Designing a minibinder against the ribosomal silencing factor RsfS

The surface that this minibinder covered on bacterial RsfS was a stretch of beta sheet bordered by loops and helices, where aromatic and aliphatic side chains lay beside acidic ones. All structures and effects described here came from computation, with nothing measured at the bench.

Target sequence: MDIRTKQRAVVEALEDVKGRDIVVFNVAAQTAYFERVVIASGDSNRQVNALATHVHQKLKAMGANVVGIEGRRNGEWVLVDLGDIVVHVMHPAVRSHYNLEELWGGKEVKLKKETKARPAAKARRAAPKKKPARGKTVRSRSRK

Starting binder, 64 residues: QRVVSIREETSPETGLPELVITTSAGEELRQPASKTPVMLARIFPRFPKAEFRAAYDEYERRRQ

Folding the sequences together gives this model.
């Protein structure tokens, strides 16, 4: 199964169970061991487990190899290892505290809306432009 | 460059147990205490799983 088909199925599985804040990172330049990291939030331990289980079941039914699933007992952070895709399903507080996006966030894959509706995007409150008041210079960020 | 040790601490922010992974560069990586070496290697693939396994086994031995 090609990576893009697998990635789409993962994202759909997360959407099916109302996963929130789904992001995909292309990490092929950062490691040889897998190509994508997918991170999503569930608002309860039950939803986190349901999201992870649904990803597992959907991908297995499509014939993908599921290497493993870890963290189900805890329910705050469950990892589904699909080999070339690693899926992290996390409670929002755990996700924020451990900040995996900083670790992996160099090359986000933009998720396409199903139908490319052109939103009349005035309803989005324009956040004030973030001030360039980062008082520190950015240094070597991509550490080993 | 490599994983040197793992110890457990209680997070002052959450009150929950955390693993503290110390690297040879002096970096401290923090993860929930429920993480296994398999998961740690998937989170931090720049280190070999065997290094997490060795440090984790030593940590577990000290706890027993």
């Amino acid at each position: 199964m090609d990576i893009r088909t697998k990635q789409r199925a993962v994202v759909e599985a997360l959407e099916d169970v109302k996963g929130r804040d789904i992001v995909v990172f292309n990490v092929a330049a950062q490691t040889a061991y897998f190509e994508r990291v997918v991170i999503a939030s569930g608002d309860s331990n039950r939803q986190v487990n349901a999201l992870a289980t649904h990803v597992h079941q959907k991908l297995k039914a499509m014939g993908a190899n599921v290497v493993g699933i870890e963290g189900r007992r805890n329910g705050e952070w469950v990892l589904v290892d699909l080999g070339d895709i690693v899926v992290h399903v996390m409670h929002p507080a755990v996700r924020s505290h451990y900040n995996l996006e900083e670790l992996w966030g160099g090359k986000e894959v933009k998720l396409k809306k199903e139908t490319k509706a052109r939103p009349a995007a005035k309803a989005r409150r324009a956040a004030p432009k973030k001030k360039p008041a980062r008082g520190k210079t950015v240094r070597s960020r991509s550490r080993k | 460059q490599r994983v040197v040790s793992i110890r457990e601490e209680t997070s002052p922010e959450t009150g929950l147990p955390e693993l503290v992974i110390t690297t040879s560069a002096g970096e401290e990586l923090r993860q929930p205490a429920s993480k296994t070496p398999v998961m740690l290697a998937r989170i931090f693939p720049r280190f070999p799983k065997a290094e997490f396994r060795a440090a984790y086994d030593e940590y577990e031995r000290r706890r027993q």

In the starting model, binder residues Gln31, Pro32, Lys35 and Ile43 gathered around target Trp77. The binder's first helix also reached target Phe34, Glu70, Leu79 and Asp81, while binder Glu13, Thr14 and Glu18 met target His97. Each mutant was made from the best design so far and compared with it.

1. M39L + I43Y had a strongly negative predicted effect. In the binder's first helix, Met39 had rested on target Glu70 and Leu79, and Ile43 on target Trp77. The mutant could not be placed reliably, so its contacts were unknown. A branched leucine or a bulky tyrosine may have fitted the sheet poorly. The starting design was kept.

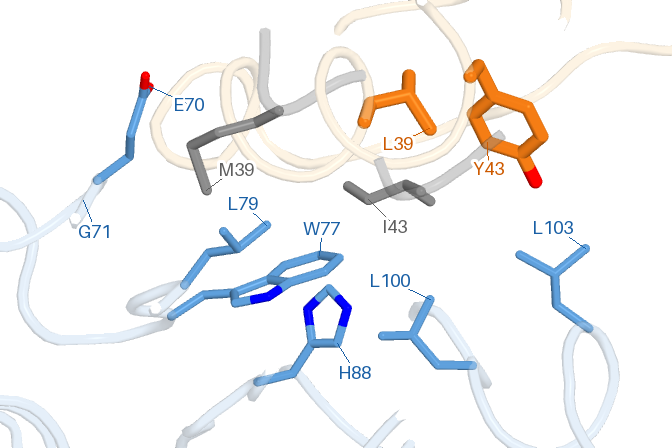
I43Y and M39L laid onto the earlier design's pose near target Glu70, Trp77, Leu79 and His88, with old side chains gray, new ones orange and target residues blue. Throughout, dashed lines are the polar contacts of just the one model drawn; the description keeps to bonds found in a majority of the models.

2. For L29F + K35M, the predicted effect was strongly positive. Binder position 29, in the third strand, made no lasting target contact as either residue. Loop position 35 lay against target Trp77 before and after, and binder Met39 gained contact with that ring. Methionine keeps lysine's flexibility without its charge, which plausibly suited an aromatic neighbor, although neither edit was tested alone. Both were carried forward.

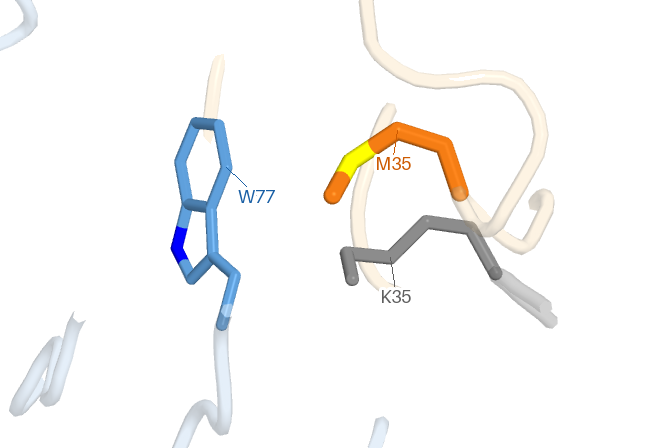
K35M beside target Trp77.

3. F29L + Q31M gave a positive predicted effect. Binder position 29 returned to leucine, still without a lasting contact. On the same strand, Gln31 had touched only target Trp77, whereas Met31 reached Tyr98 as well. A flexible, nonpolar chain probably suited these rings better than an amide did, though the reversion may also have contributed. This became the best design so far, differing from the start by Q31M + K35M.

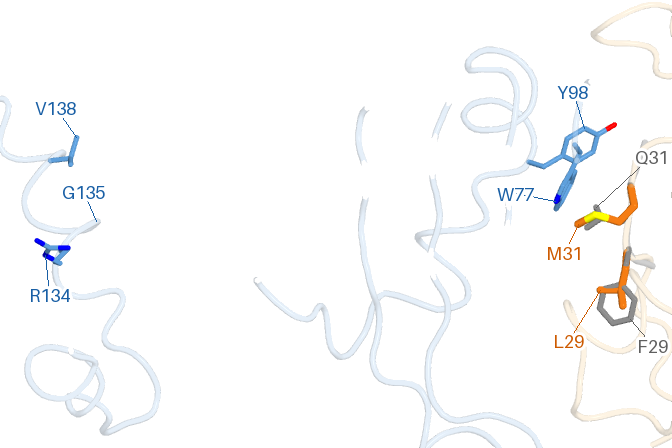
Q31M and F29L with target Trp77, Tyr98, Arg134, Gly135 and Val138.

4. With I43F + P45A, the predicted effect was strongly negative. Binder Ile43 had leaned on target Trp77, and Pro45, in the loop after the first helix, on target Thr31, Phe34 and Trp104. No dependable arrangement emerged for the mutant. Alanine may have given up proline's rigidity and nonpolar surface, or phenylalanine may have crowded the interface.

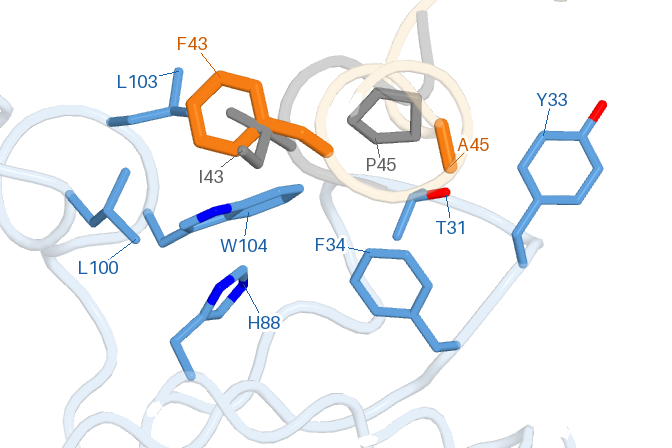
I43F and P45A among target residues including Thr31, Phe34, His88 and Trp104.

5. The predicted effect of M31L + P32S was negative. Binder Leu31 still met target Trp77 and Tyr98. Ser32 stayed against Tyr98 and formed a backbone hydrogen bond to it, but lost proline's contact with Trp77. Elsewhere, binder Pro45 picked up target Tyr33. These gains apparently did not make up for losing the proline ring, the methionine's shape, or both.

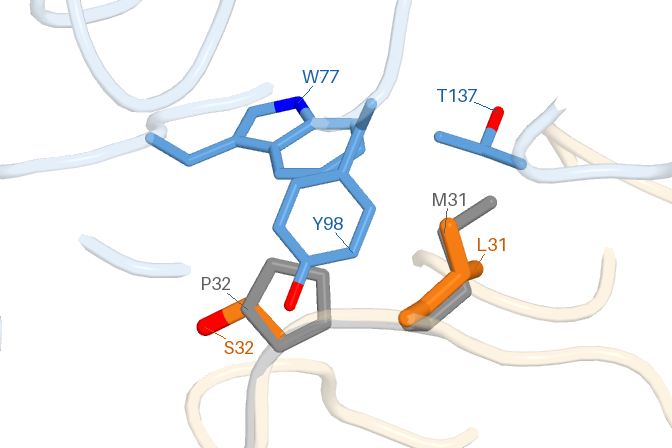
M31L and P32S near target Trp77, Tyr98 and Thr137, with the old binder laid onto the new pose.

6. R30P + E60L came out negative in the prediction. Binder position 30 only grazed target Tyr98 as either residue, and position 60, in the second helix, had no lasting target contact. Even so, the binder moved and its Thr14 lost target His97. Proline lacks a backbone amide hydrogen and may have distorted the strand carrying binder Met31 and Pro32.

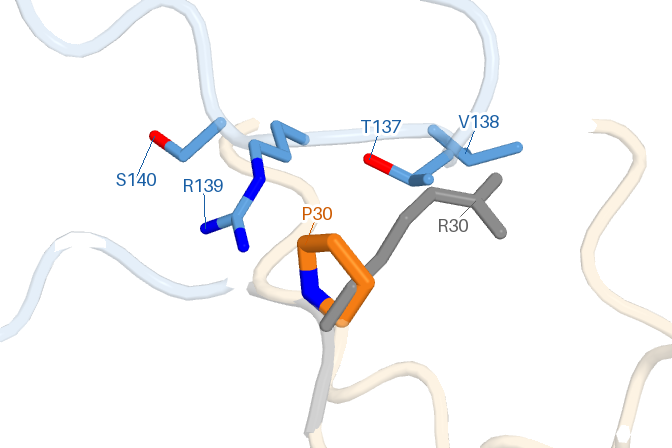
R30P near target Thr137, Val138, Arg139 and Ser140, with the old binder laid onto the new pose.

7. P32E + I43G produced a large negative predicted effect. Binder Pro32 had covered target Trp77 and Tyr98, and Ile43 had also touched Trp77. The mutant sat in a different orientation, with Glu32 against target Leu103 and Gly43 lacking a regular partner. Replacing nonpolar side chains with a charge and a glycine probably removed the support around Trp77, and glycine may also have weakened the helix.

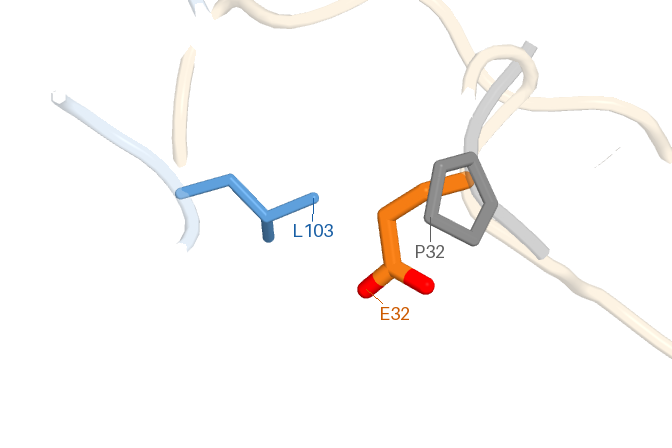
P32E beside target Leu103, with the old binder laid onto the new pose.

8. For M31A + M39F, the prediction was strongly negative. Binder Ala31 lost target Trp77 and only brushed Tyr98. Phe39 kept methionine's contacts with target Glu70, Trp77 and Leu79 but lost Gly71. As the binder moved, its Ser34 left target Asn74 and its Thr36 lost a hydrogen bond to Glu70. A gap at one position and a rigid ring at the other could each have spoiled the fit.

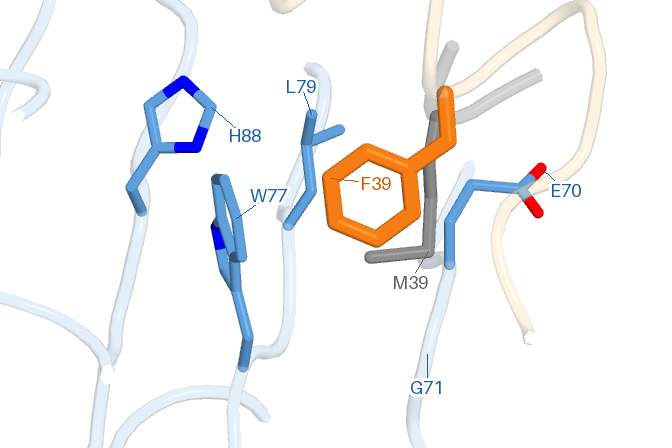
M39F with target Glu70, Gly71, Trp77, Leu79 and His88.

9. E13D + M31L had a negative predicted effect. The shorter Asp13 in the binder's loop still touched target His97, while Leu31 kept target Trp77 but lost Tyr98 as the binder resettled. Both mutants containing Leu31 thus fell behind, whether or not it reached Tyr98. That hinted at a preference for unbranched methionine, although each carried another edit.

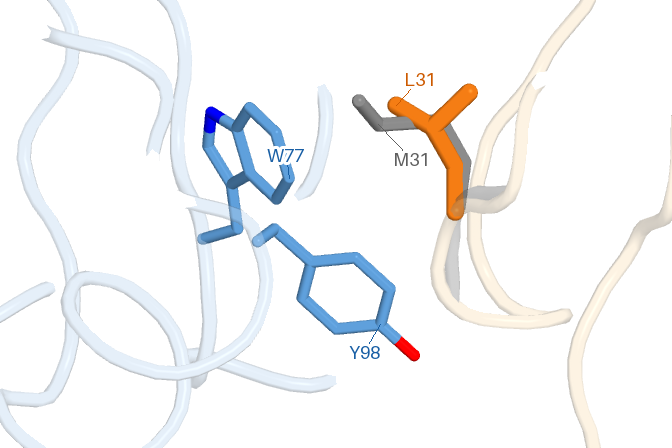
M31L beside target Trp77 and Tyr98, with the old binder laid onto the new pose.

10. The predicted effect of E18Q + M39L was strongly negative. Binder Glu18, in the second strand, had formed a hydrogen bond to target Tyr98, and Met39 had spanned target Glu70, Gly71, Trp77 and Leu79. As with the earlier Leu39 mutant, no trustworthy complex was obtained. This cast suspicion on leucine, though neutral glutamine could also have been a poorer partner for the tyrosine hydroxyl.

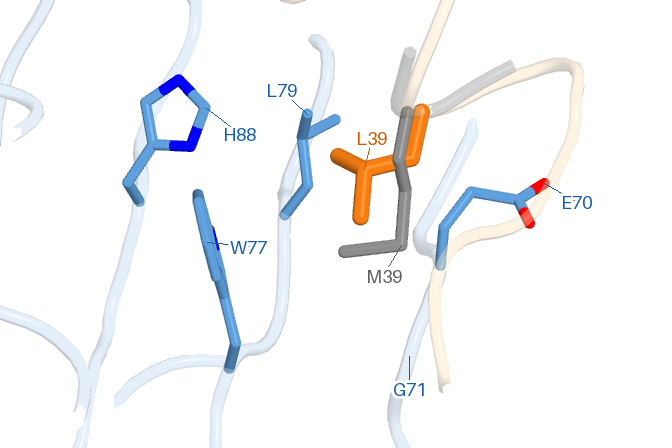
M39L laid onto the earlier design's pose, with target Glu70, Gly71, Trp77, Leu79 and His88.

11. V38Y + P45I was predicted to have a strongly negative effect. Binder Val38, in the first helix, had touched target Glu70, and tyrosine added Leu79 and a hydrogen bond to Asp81. Ile45 kept proline's partners and added target Tyr33. However, binder Thr14 lost target His97 and binder Ser34 lost target Asn74, so the larger side chains may have gained local contact at the expense of the wider fit.

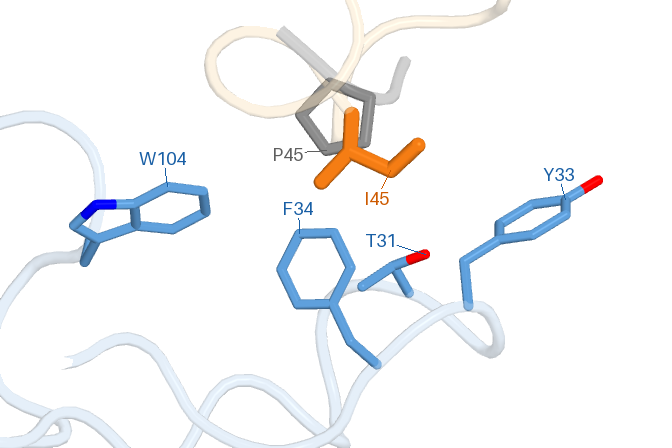
P45I with target Thr31, Tyr33, Phe34 and Trp104.

12. With V38R + M39W, the predicted effect was negative and large. Binder Arg38 formed a salt bridge with target Glu70 and a hydrogen bond to the backbone of target Val67, while Trp39 touched the same residues as methionine had. Binder Ser34 and Thr36 lost their links to target Asn74 and Glu70, respectively. Extra bulk on the helix may have pried that neighboring loop away.

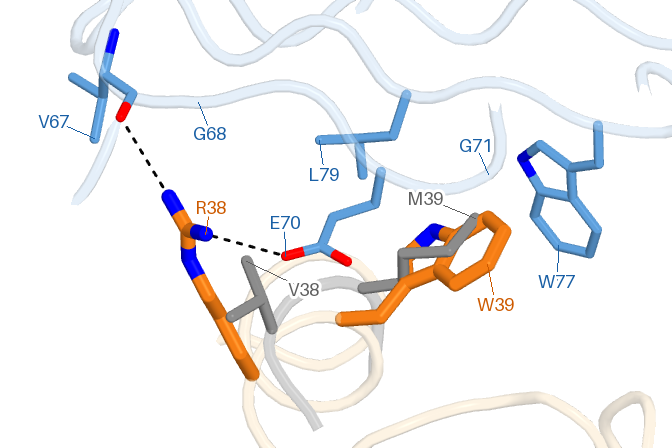
M39W and V38R with target residues including Val67, Glu70, Trp77 and Leu79.

13. P32F + F44I gave a strongly negative predicted effect. Binder Phe32 retained target Trp77 and Tyr98, added Asn74, Glu76 and Val94, and made a backbone hydrogen bond to Tyr98. The binder was displaced, however, and loop residue Ile44 lacked the contact that Phe44 had made with target Leu103. Either the displacement or that loss may have outweighed the new packing.

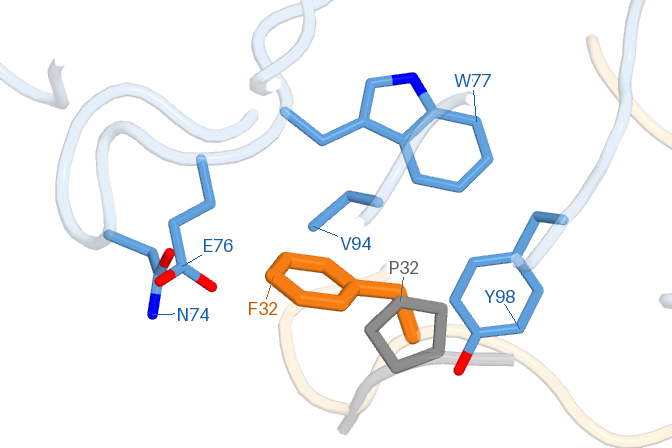
P32F with target Asn74, Glu76, Trp77, Val94 and Tyr98, the old binder laid onto the new pose.

14. For T14Y + I43W, the computed effect was strongly negative. Binder Tyr14 stayed on target His97, and Trp43 extended beyond target Trp77 to His88, Leu100, Leu103 and Trp104. Binder Pro45 gained target Tyr33, but binder Glu13 lost His97 and binder Phe44 lost Leu103. Each large ring may have displaced its neighbor, although the contacts did not readily explain so large a drop.

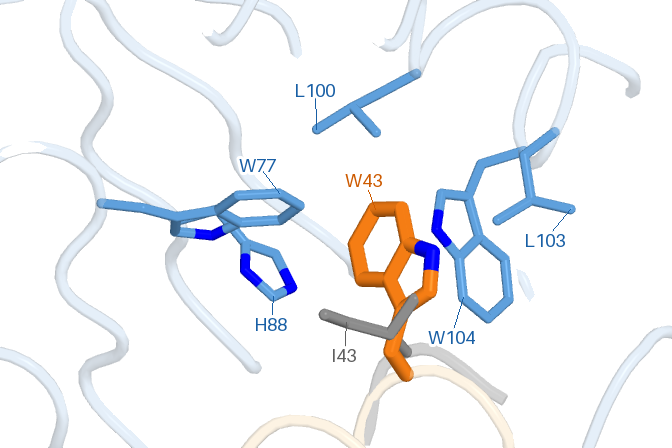
I43W with target Trp77, His88, Leu100, Leu103 and Trp104.

15. E18Y + S34N had a large negative effect in the prediction. Binder Glu18 had been hydrogen bonded to target Tyr98, and Ser34 had sat against target Asn74. The mutant's placement was too uncertain to interpret. Tyrosine may have been a poor substitute for the carboxylate, or asparagine too large for the loop position.

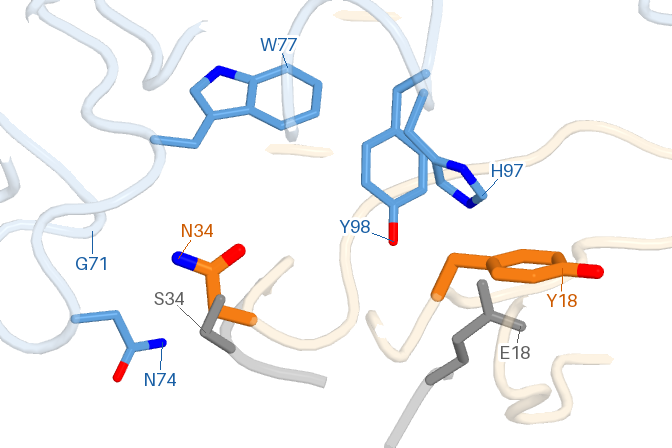
E18Y and S34N with target Gly71, Asn74, Trp77, His97 and Tyr98.

16. The predicted effect of T36W + V38F was strongly negative. Both original binder residues had met target Glu70, Thr36 through a hydrogen bond and Val38 through packing. The mutant found no convincing position on the target. Large aromatics probably fitted badly beside this acidic side chain, and the threonine hydroxyl was gone as well.

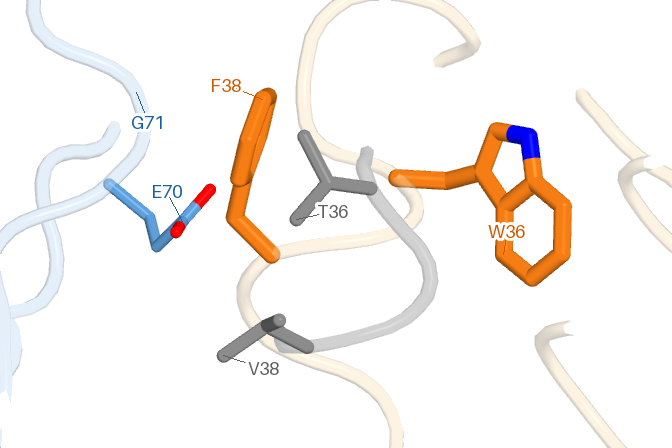
V38F and T36W laid onto the earlier design's pose, beside target Glu70 and Gly71.

17. M31V + I43R came out strongly negative in the prediction. Binder Met31 had lain against target Trp77 and Tyr98, and Ile43 against Trp77, but the new contacts could not be assigned with confidence. Valine may have been too short to span the rings, while arginine would have brought a charge into largely nonpolar surroundings.

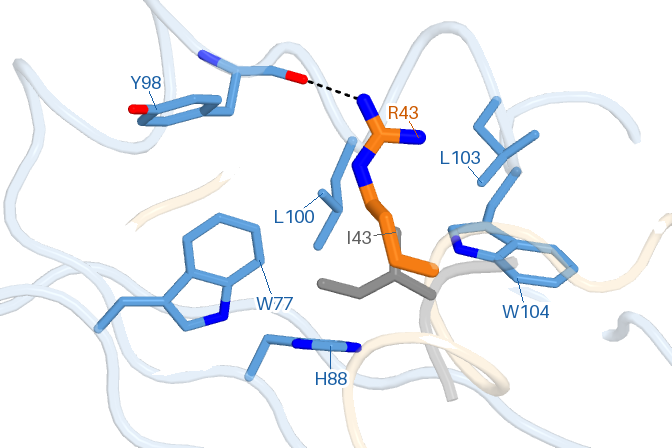
I43R with target Trp77, His88, Tyr98, Leu100, Leu103 and Trp104.

18. With M31A + R42A, the predicted effect was strongly negative. Binder Arg42, in the first helix, had lain along target Phe34, Leu79 and Val86 and formed a salt bridge with Asp81. Ala42 only skimmed target Phe34, Leu79 and Trp104, Ala31 kept just a faint contact with target Tyr98, and the binder moved. Both truncations removed packing, so this mutant could not show which mattered more.

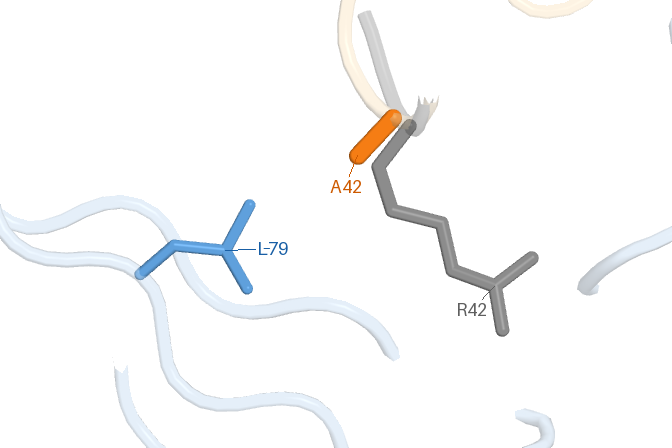
R42A beside target Leu79, with the old binder laid onto the new pose.

19. M35I + R42A had a roughly neutral predicted effect. Binder Ile35 lay on target Trp77 as methionine had. Ala42 again lost the salt bridge and made only glancing contacts, and the binder changed position. Unless isoleucine compensated, Arg42 mattered less than its contacts suggested, making M31A the likelier cause of the previous drop. Neither edit was carried forward.

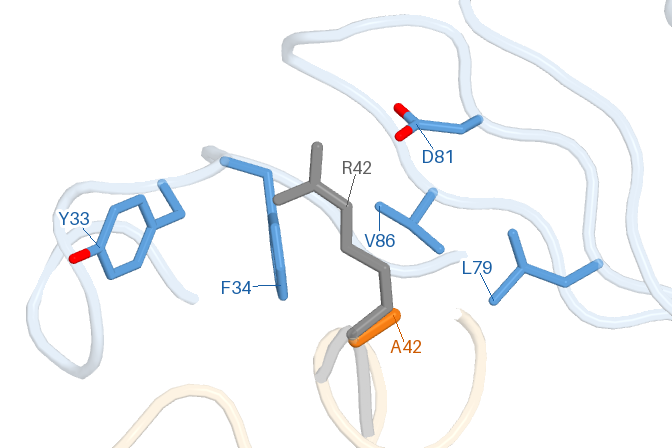
R42A with target Tyr33, Phe34, Leu79, Asp81 and Val86.

The best design overall was mutant 3, carrying Q31M + K35M. Relative to the start, the predicted effect was strongly positive, and the interface was modelled with confidence.

Final binder: QRVVSIREETSPETGLPELVITTSAGEELRMPASMTPVMLARIFPRFPKAEFRAAYDEYERRRQ

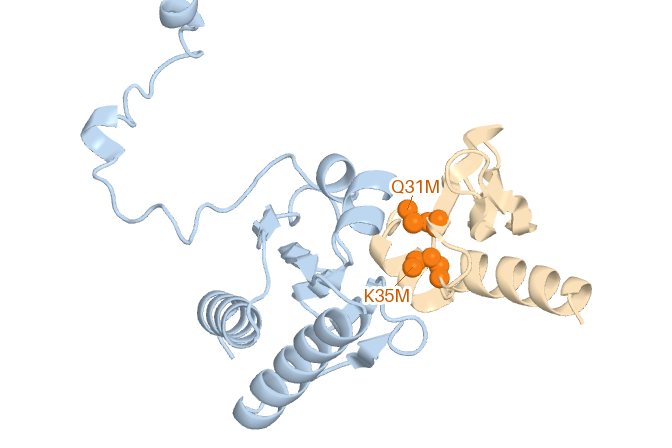
The final complex, with the target pale blue, the binder pale orange and the side chains from Q31M and K35M as orange spheres.

The predictions favored a binder that surrounded target Trp77 and Tyr98 with medium-sized nonpolar side chains. Binder Met31 and Pro32 touched both rings, while Met35, Met39 and Ile43 completed the packing around Trp77. Flexible methionine appeared preferable at binder positions 31 and 39, whereas position 35 seemed to accept isoleucine too. Because edits came in pairs, these individual preferences remained inferences.

Around that center, the favored design kept binder Glu18 and Thr36 as hydrogen bond partners for target Tyr98 and Glu70, small residues at positions 34 and 38, and Glu13 and Thr14 against target His97. Binder Phe44 and Pro45 covered the nonpolar patch of target Phe34, Leu103 and Trp104, while the salt bridge from binder Arg42 looked dispensable. The predictions argued against shortening binder Met31, replacing Pro32, Ile43 or Pro45 with the residues tried, and placing bulky side chains at positions 36, 38 or 39, even when they made additional contacts.